The target is the bacterial propanediol utilization protein PduA: MSDVSELRGSALGFVETQGKTAATLAADAMVKAANVRLVTMQQPGGGIITVIVRGDVGAVKAAVDAGEAAAKVVGKVRSAHVIPRPHDDVEDLLERPPVR

The starting design is an 84-residue minibinder: MVRLEVDKSKFEKKNAMQQFKVLIREVRKKGFEVLRATLQPDEEDPKGNSGTAFLRVRSKSGRILYVIAFFSKKGLESLILLDQ

Predicted starting complex, target first:
């Protein structure tokens, strides 16, 4: 909870893949390529997985590039985006609910 | 399984605000209730053609989801669906 809150306002990077294997490789490459933190991996359905990272904008851009490249080795990348200064509405999405 | 796909041709030849309004209409047509909608225009595009939209929606099954859309001069570039 506090770790995600401390990253509020930093850049967001998104890599959306078809398949879990591609997403796992993307996430691994992203965190190894730059000083970014993995926020979440979300599976809204249909085999689509979205990997989200945070950090300063330069690190996030480098991470997204690395994640996209890694994922393409084993699968398809549906999209890759960077939001340099996310709106507060996006921040509400990324808050982790309490675990019981 | 939750899917949200829209006809990208409906976003062509429109500025970001117009595309934002199209997005809300199309999302509602797919059966989602739009609980919150925000457009973040691209500050580096004074013509207002590009920007990012953020929607909080409720599906027919009652699930809360987030839609992130990226708009450009060419239209809707990407539509990302996120689960809470």
């Amino acid at each position: 909870m506090s770790d995600v809150s401390e990253l509020r306002g930093s850049a967001l990077g998104f890599v959306e893949t078809q398949g879990k294997t591609a997403a796992t490789l993307a996430a691994d490459a992203m965190v190894k390529a730059a000083n970014v933190r993995l926020v979440t991996m979300q599976q809204p359905g249909g085999g689509i997985i979205t990997v989200i990272v945070r950090g300063d904008v330069g690190a996030v851009k480098a991470a997204v590039d690395a994640g996209e490249a890694a994922a393409k080795v084993v699968g398809k990348v549906r999209s890759a985006h960077v939001i340099p200064r996310p709106h507060d509405d996006v921040e509400d999405l990324l808050e982790r609910p309490p675990v019981r | 399984m939750v899917r949200l796909e829209v006809d990208k041709s409906k976003f062509e030849k429109k500025n970001a605000m117009q595309q934002f309004k199209v997005l809300i209409r199309e999302v509602r047509k797919k059966g989602f209730e739009v609980l919150r909608a925000t457009l973040q225009p691209d500050e580096e595009d004074p013509k207002g053609n590009s920007g990012t939209a953020f929607l909080r929606v409720r599906s027919k099954s009652g699930r809360i989801l987030y839609v992130i859309a990226f708009f450009s001069k060419k239209g809707l570039e990407s539509l990302i669906l996120l689960d809470q």

The site on PduA spans a sheet surface (Phe14, Gln42, Thr50, Ile52, His81, Ile83), the Pro44–Gly46 loop, the Arg85–His87 loop and a helix bearing Asp89, Val90 and Leu93. The binder meets it mainly with four strands. All structures and outcomes are computed predictions, not measurements. Each mutant is made from the running best, initially the starting design.

The first mutant changes phenylalanine 70 to methionine and leucine 81 to serine. The phenylalanine rests against target His81 and Ile83, the leucine against Pro44. This binder is predicted to engage less tightly than the running best. Its placement is uncertain, but reduced nonpolar packing is a plausible cause.

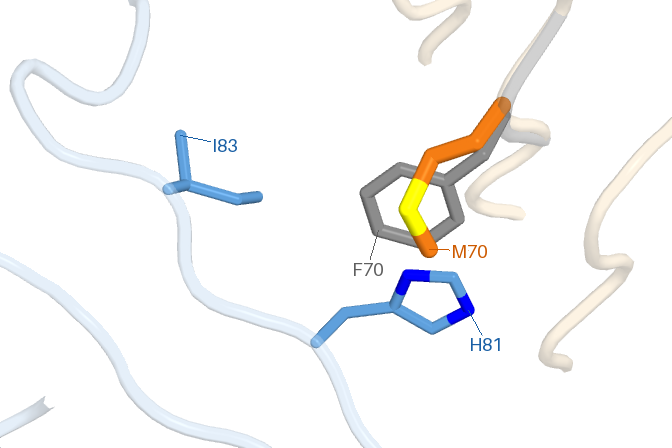
Phenylalanine 70 to methionine, overlaid on the earlier pose near target His81 and Ile83, with the old side chain gray, the new orange and target residues blue. Only one of the repeated predictions is pictured each time, with dashes for its possible hydrogen bonds; a bond that most other predictions lack is treated as absent in the text.

Glutamate 43 to lysine and phenylalanine 70 to arginine replace, respectively, a salt bridge partner of target Arg85 and the ring on His81 and Ile83. The mutant is expected to associate far less readily. No reliable pose emerges; lysine may repel Arg85, and arginine may be costly to bury.

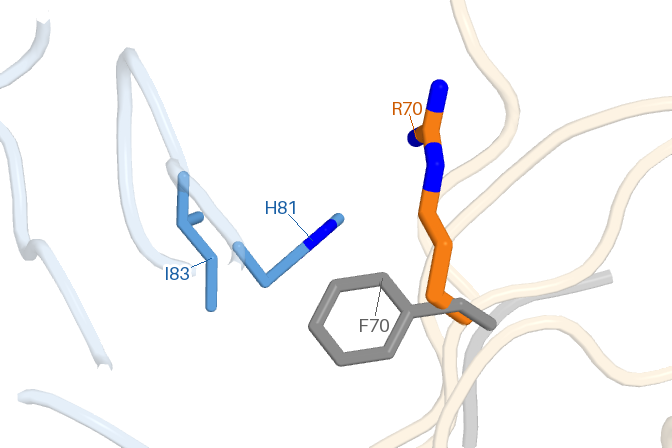
Phenylalanine 70 to arginine, beside target His81 and Ile83.

Glutamine 40 to tryptophan accompanies glutamate 43 to aspartate. The glutamine hydrogen-bonds to the target backbone at Arg85 and His87, and the glutamate pairs with Arg85. Adopting both would bring a large predicted loss of binding. The complex cannot be modelled confidently, though bulky tryptophan probably fails to reproduce the amide's bonds.

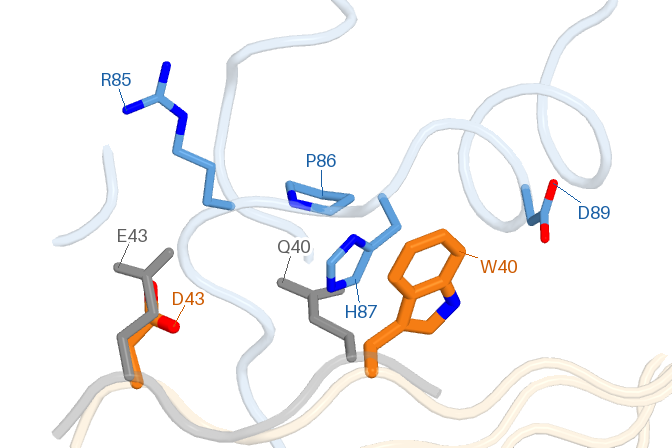
Glutamine 40 to tryptophan and glutamate 43 to aspartate, near target Arg85–His87.

Valine 2 to isoleucine and arginine 36 to lysine alter a residue grazing target Pro44 and one salt-bridged to Asp89. Modelled engagement is about as tight as that of the running best, which stays. Isoleucine still grazes Pro44, and lysine pairs with Asp92 as well as Asp89, apparently to little advantage.

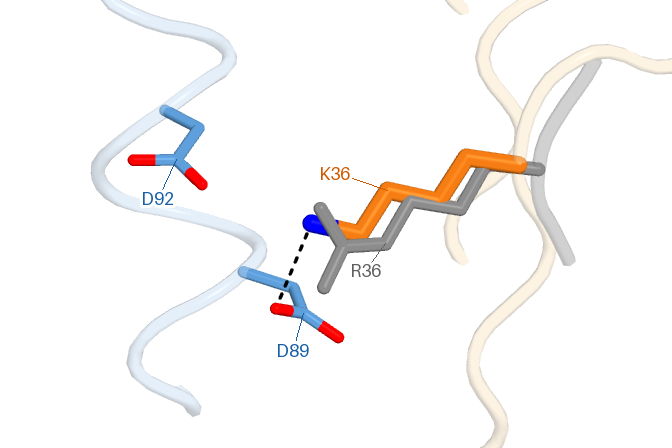
Arginine 36 to lysine, with target Asp89 and Asp92.

Glutamate 43 to tyrosine replaces the partner of target Arg85, while glutamine 84 to phenylalanine changes a residue with no persistent contact. The mutant is predicted to associate about as readily and is not kept. Tyrosine loses the salt bridge and phenylalanine reaches target Leu94, so the effects may be small or may cancel.

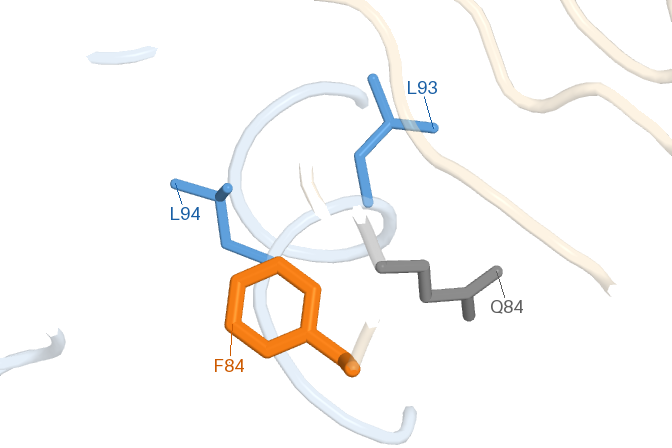
Glutamine 84 to phenylalanine, near target Leu93 and Leu94.

Phenylalanine 70 to histidine comes with serine 78 to threonine. Both original residues touch target His81, the serine with a hydrogen bond. Were the binder to take these on, computed binding would fall sharply. No dependable pose results; a polar ring or an added methyl group could disturb the fit around His81.

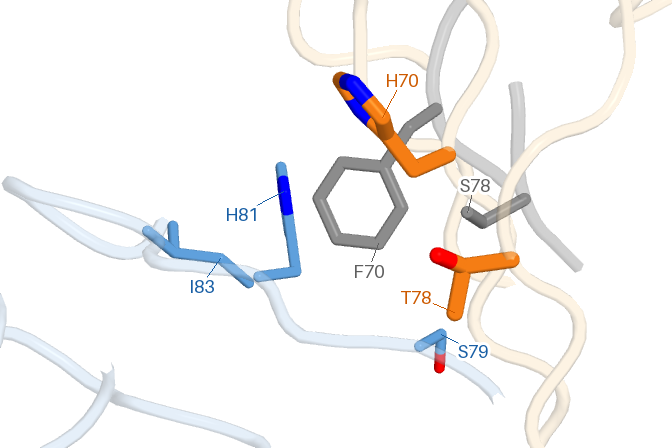
Phenylalanine 70 to histidine and serine 78 to threonine, near target Ser79, His81 and Ile83.

Phenylalanine 70 to histidine is next paired with leucine 81 to methionine, affecting packing against target His81, Ile83 and Pro44. This binder is predicted to engage far less tightly, again without a settled pose. The shared histidine is the likelier cause, although neither mutant isolates it.

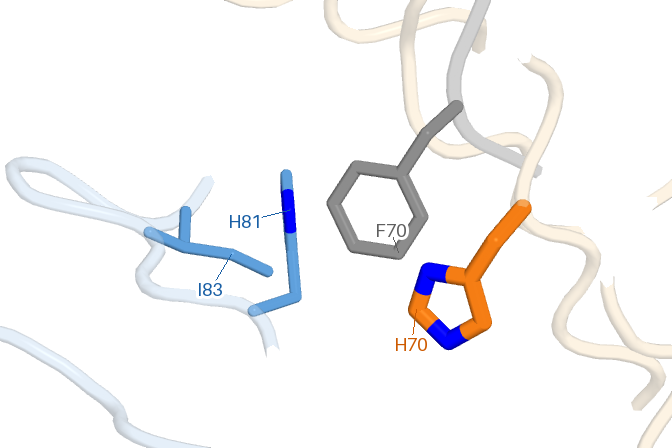
Phenylalanine 70 to histidine, beside target His81 and Ile83.

Phenylalanine 54 to histidine, isoleucine 80 to arginine and leucine 81 to proline come together. The phenylalanine covers target Ile83, His87 and Val90, the isoleucine Phe14, and the leucine Pro44. Predicted association is far poorer. The docking is uncertain, but polar groups probably suit this patch badly, and proline can distort a strand.

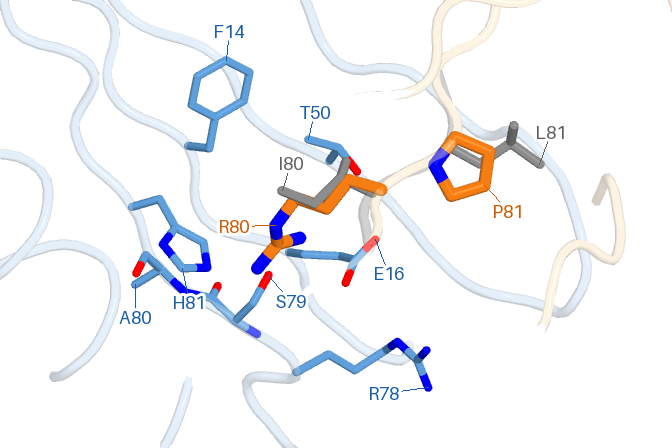
Isoleucine 80 to arginine and leucine 81 to proline, overlaid on the earlier pose near target Phe14, Glu16 and Thr50.

Threonine 52 to valine changes a residue without lasting contact, and aspartate 83 to phenylalanine one whose backbone bonds to target Gln42. The result is a predicted improvement, and this mutant becomes the running best. Valine meets target Ile83, phenylalanine keeps the backbone bond and lies against Pro44, and binder Gln40 gains contact with target Pro86. Either new side chain may help by burying nonpolar surface.

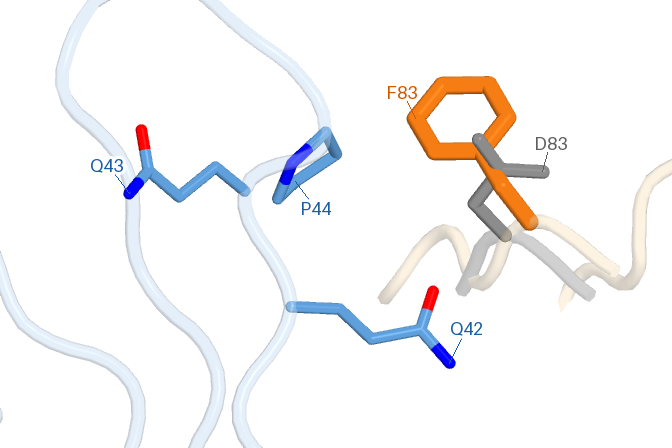
Aspartate 83 to phenylalanine, with target Gln42, Gln43 and Pro44.

Phenylalanine 54 to leucine shrinks a residue on target Ile83 and Val90, and leucine 82 to valine one on Gln42 and Ile52. The binder is expected to engage about as tightly, so the running best stands. Leucine now touches target Asp89, Val90 and Leu93, and valine touches Leu93, suggesting that helix contacts compensate for those lost on the sheet.

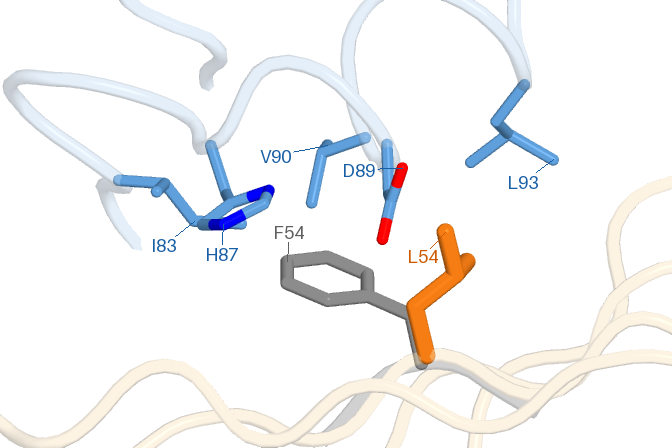
Phenylalanine 54 to leucine, among target Ile83, Asp89, Val90 and Leu93.

Phenylalanine 54 to leucine returns with phenylalanine 70 to leucine. Both rings contact target Ile83, the latter also Phe14 and His81. This mutant is predicted to associate far less readily and cannot be placed reliably. Since binder Leu54 is tolerated in the preceding mutant, position 70 is probably responsible.

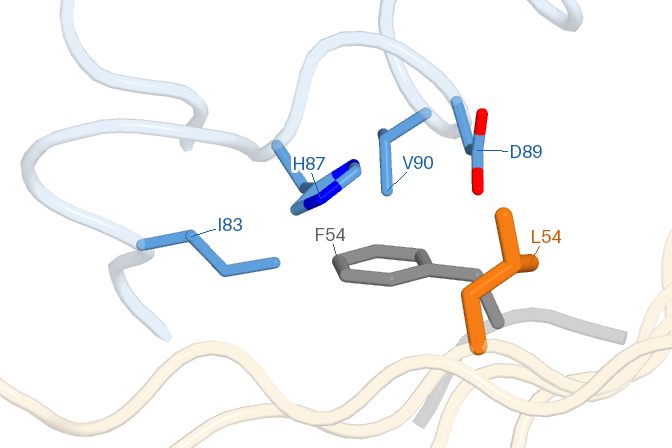
Phenylalanine 54 to leucine, near target Ile83, His87, Asp89 and Val90.

Phenylalanine 54 to lysine replaces the ring on target Ile83 and Val90, and tyrosine 66 to phenylalanine alters the one on Leu93. Taking on both would weaken modelled binding. Binder Phe66 retains its contact, whereas Lys54 touches target Asp89 and Val90 but leaves Ile83, and binder Thr38 stops packing against target Asp89. A charge at position 54 seems the likelier liability.

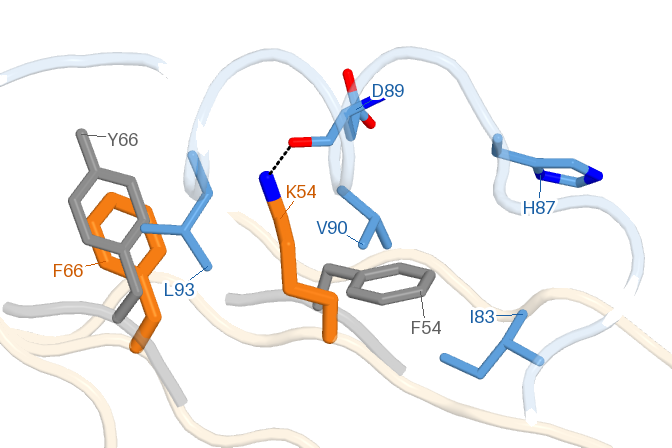
Phenylalanine 54 to lysine and tyrosine 66 to phenylalanine, near target Ile83, Asp89, Val90 and Leu93.

Phenylalanine 70 to arginine replaces the ring on target Phe14, His81 and Ile83, while glutamate 77 to aspartate shortens a residue that only brushes His81. Computed engagement is far less tight. No clear pose is found, but the result again suggests that this patch disfavors charge.

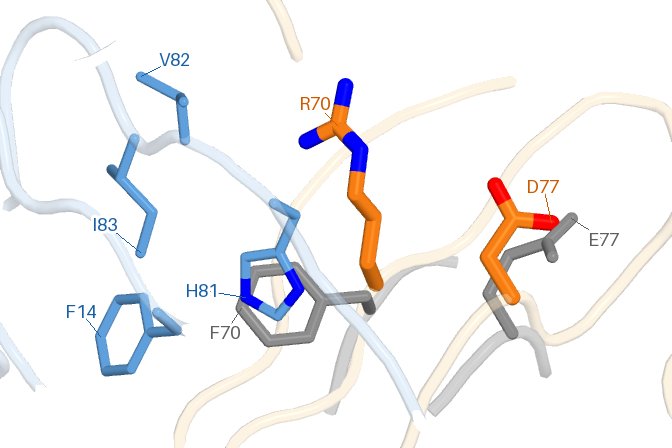
Phenylalanine 70 to arginine and glutamate 77 to aspartate, near target Phe14, His81 and Ile83.

Methionine 1 to alanine, valine 52 to serine and phenylalanine 70 to aspartate follow. The methionine touches target Gly45, and the others share Ile83. The mutant is expected to associate far less readily. Its geometry is unresolved, though surrounding target Ile83 with polar groups plausibly undoes hydrophobic packing.

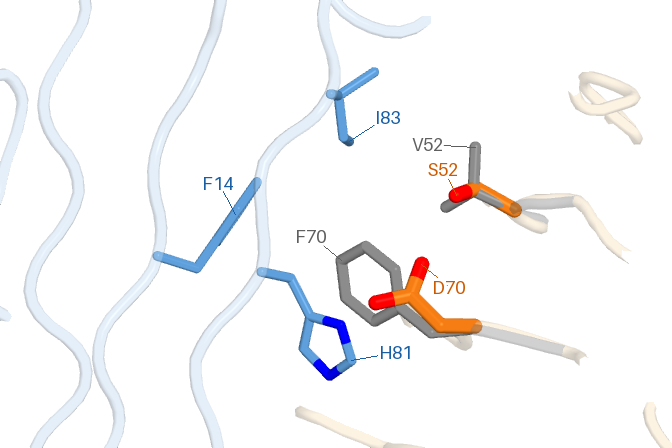
Phenylalanine 70 to aspartate and valine 52 to serine, overlaid on the earlier pose near target Phe14, His81 and Ile83.

Threonine 38 to valine, tyrosine 66 to leucine and lysine 74 to asparagine are combined. The threonine touches target His87 and hydrogen-bonds to Asp89, the tyrosine meets Leu93, and the lysine has no stable partner. Together they bring a large predicted improvement and are carried forward. Valine and leucine both contact target Leu93, while asparagine stays free. Binder Gln40 and Glu43 gain hydrogen bonds to target His87, and binder Arg56 to the target backbone at Leu93, although binder Arg36 loses its salt bridge. A better nonpolar fit against the helix may explain the gain.

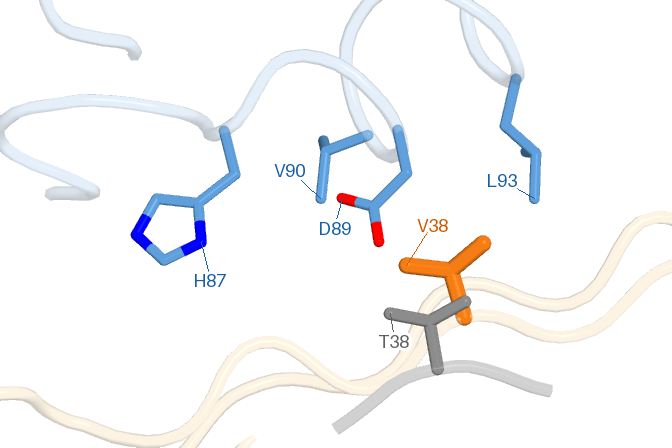
Threonine 38 to valine, with target His87, Asp89, Val90 and Leu93.

Methionine 1 to aspartate changes the residue on target Gly45, and lysine 47 to alanine one without regular contact. The mutant is predicted to associate more readily and becomes the running best. Aspartate keeps the Gly45 contact and hydrogen-bonds to the target backbone at Gly46, a likely contribution because alanine finds no partner.

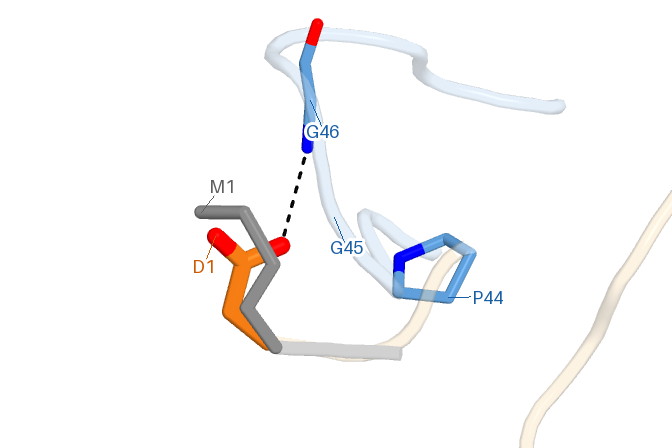
Methionine 1 to aspartate, beside target Pro44, Gly45 and Gly46.

Glutamine 40 to asparagine shortens the amide bonded to target Arg85 and His87, and phenylalanine 83 to asparagine removes the ring on Pro44. Were both adopted, predicted binding would drop steeply. Binder Asn40 keeps the bond to target His87 but not Arg85, Asn83 still meets target Pro44, and binder Val38 and Phe54 lose some helix contacts. Shorter reach and a smaller nonpolar surface may both matter.

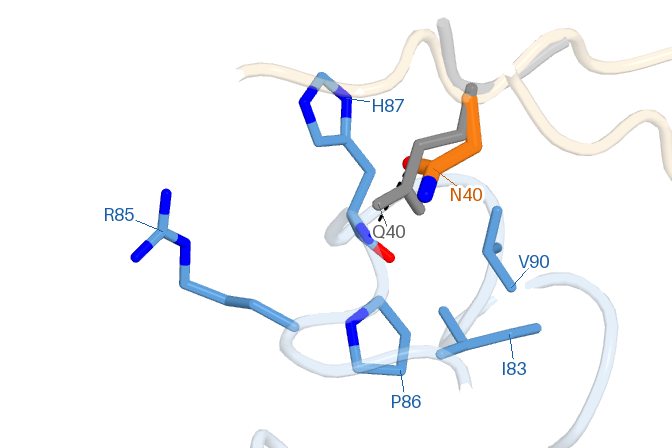
Glutamine 40 to asparagine, near target Arg85, Pro86, His87 and Val90.

Aspartate 1 to methionine, arginine 36 to serine and valine 38 to threonine alter the residue bonded to target Gly46 and a pair resting on Leu93. This binder is modelled to engage far less tightly. The Gly46 bond disappears, serine scarcely reaches Leu93, and binder Phe54 and Leu66 lose that contact, though threonine keeps valine's partners. Loosening at both loop and helix is a plausible reading.

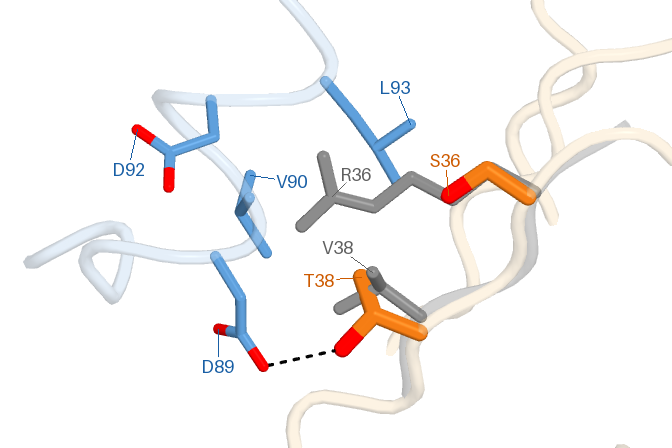
Valine 38 to threonine and arginine 36 to serine, near target Asp89, Val90 and Leu93.

Arginine 36 to glutamine, glutamate 43 to isoleucine and phenylalanine 54 to isoleucine come together. The arginine touches target Leu93, the glutamate bonds to Arg85 and His87, and the phenylalanine spans Ile83 and the helix. The mutant is predicted to associate less readily. Glutamine retains Leu93, but binder Ile43 loses its partners and Ile54 misses target Ile83; either loss could contribute.

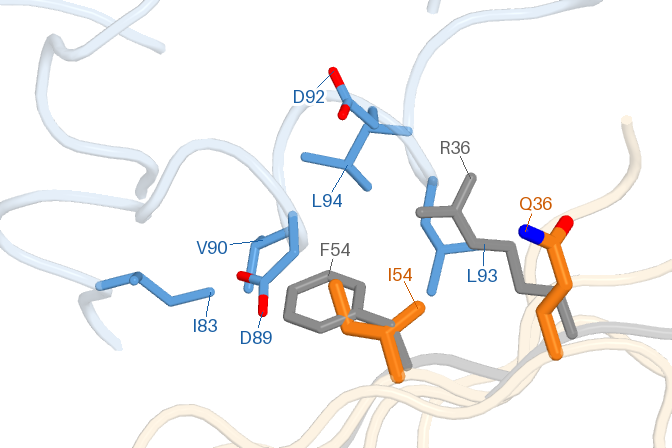
Phenylalanine 54 to isoleucine and arginine 36 to glutamine, near target Ile83, Val90 and Leu93.

The overall best, predicted to bind far better than the start, carries Asp1, Val38, Ala47, Val52, Leu66, Asn74 and Phe83: DVRLEVDKSKFEKKNAMQQFKVLIREVRKKGFEVLRAVLQPDEEDPAGNSGVAFLRVRSKSGRILLVIAFFSKNGLESLILLFQ

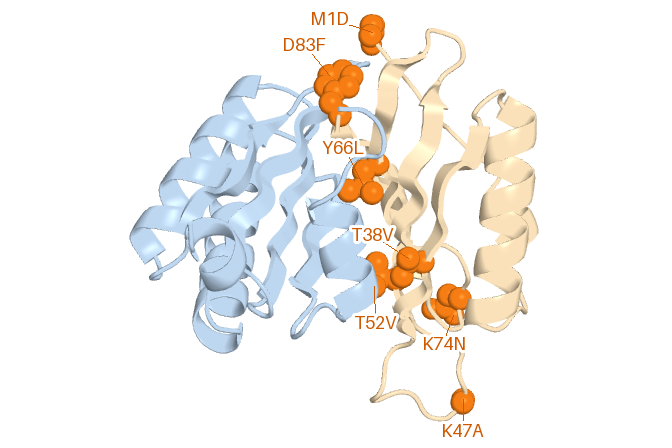
The final complex, with the target pale blue, the binder pale orange and side chains differing from the start as orange spheres.

The predictions favor a nonpolar binder face with polar contacts at its rim. Binder Phe70 covers target Phe14, His81 and Ile83, supported by binder Val52, Ile68 and Ile80; every mutant replacing it fares worse, although none changes it alone. Against the target helix, the favored binder residues are Val38, Leu66 and phenylalanine, or perhaps leucine, at 54. Binder Phe83 suits target Pro44.

At the rim, the predictions favor binder Gln40 reaching the backbone of the target's Arg85–His87 loop, and binder Asp1 bonding to target Gly46. Salt bridges appear more negotiable. The changes to avoid are charged or polar residues in the nonpolar center, loss of the phenyl ring at 70, a shorter or bulkier residue at 40 and, probably, proline within a contacting strand.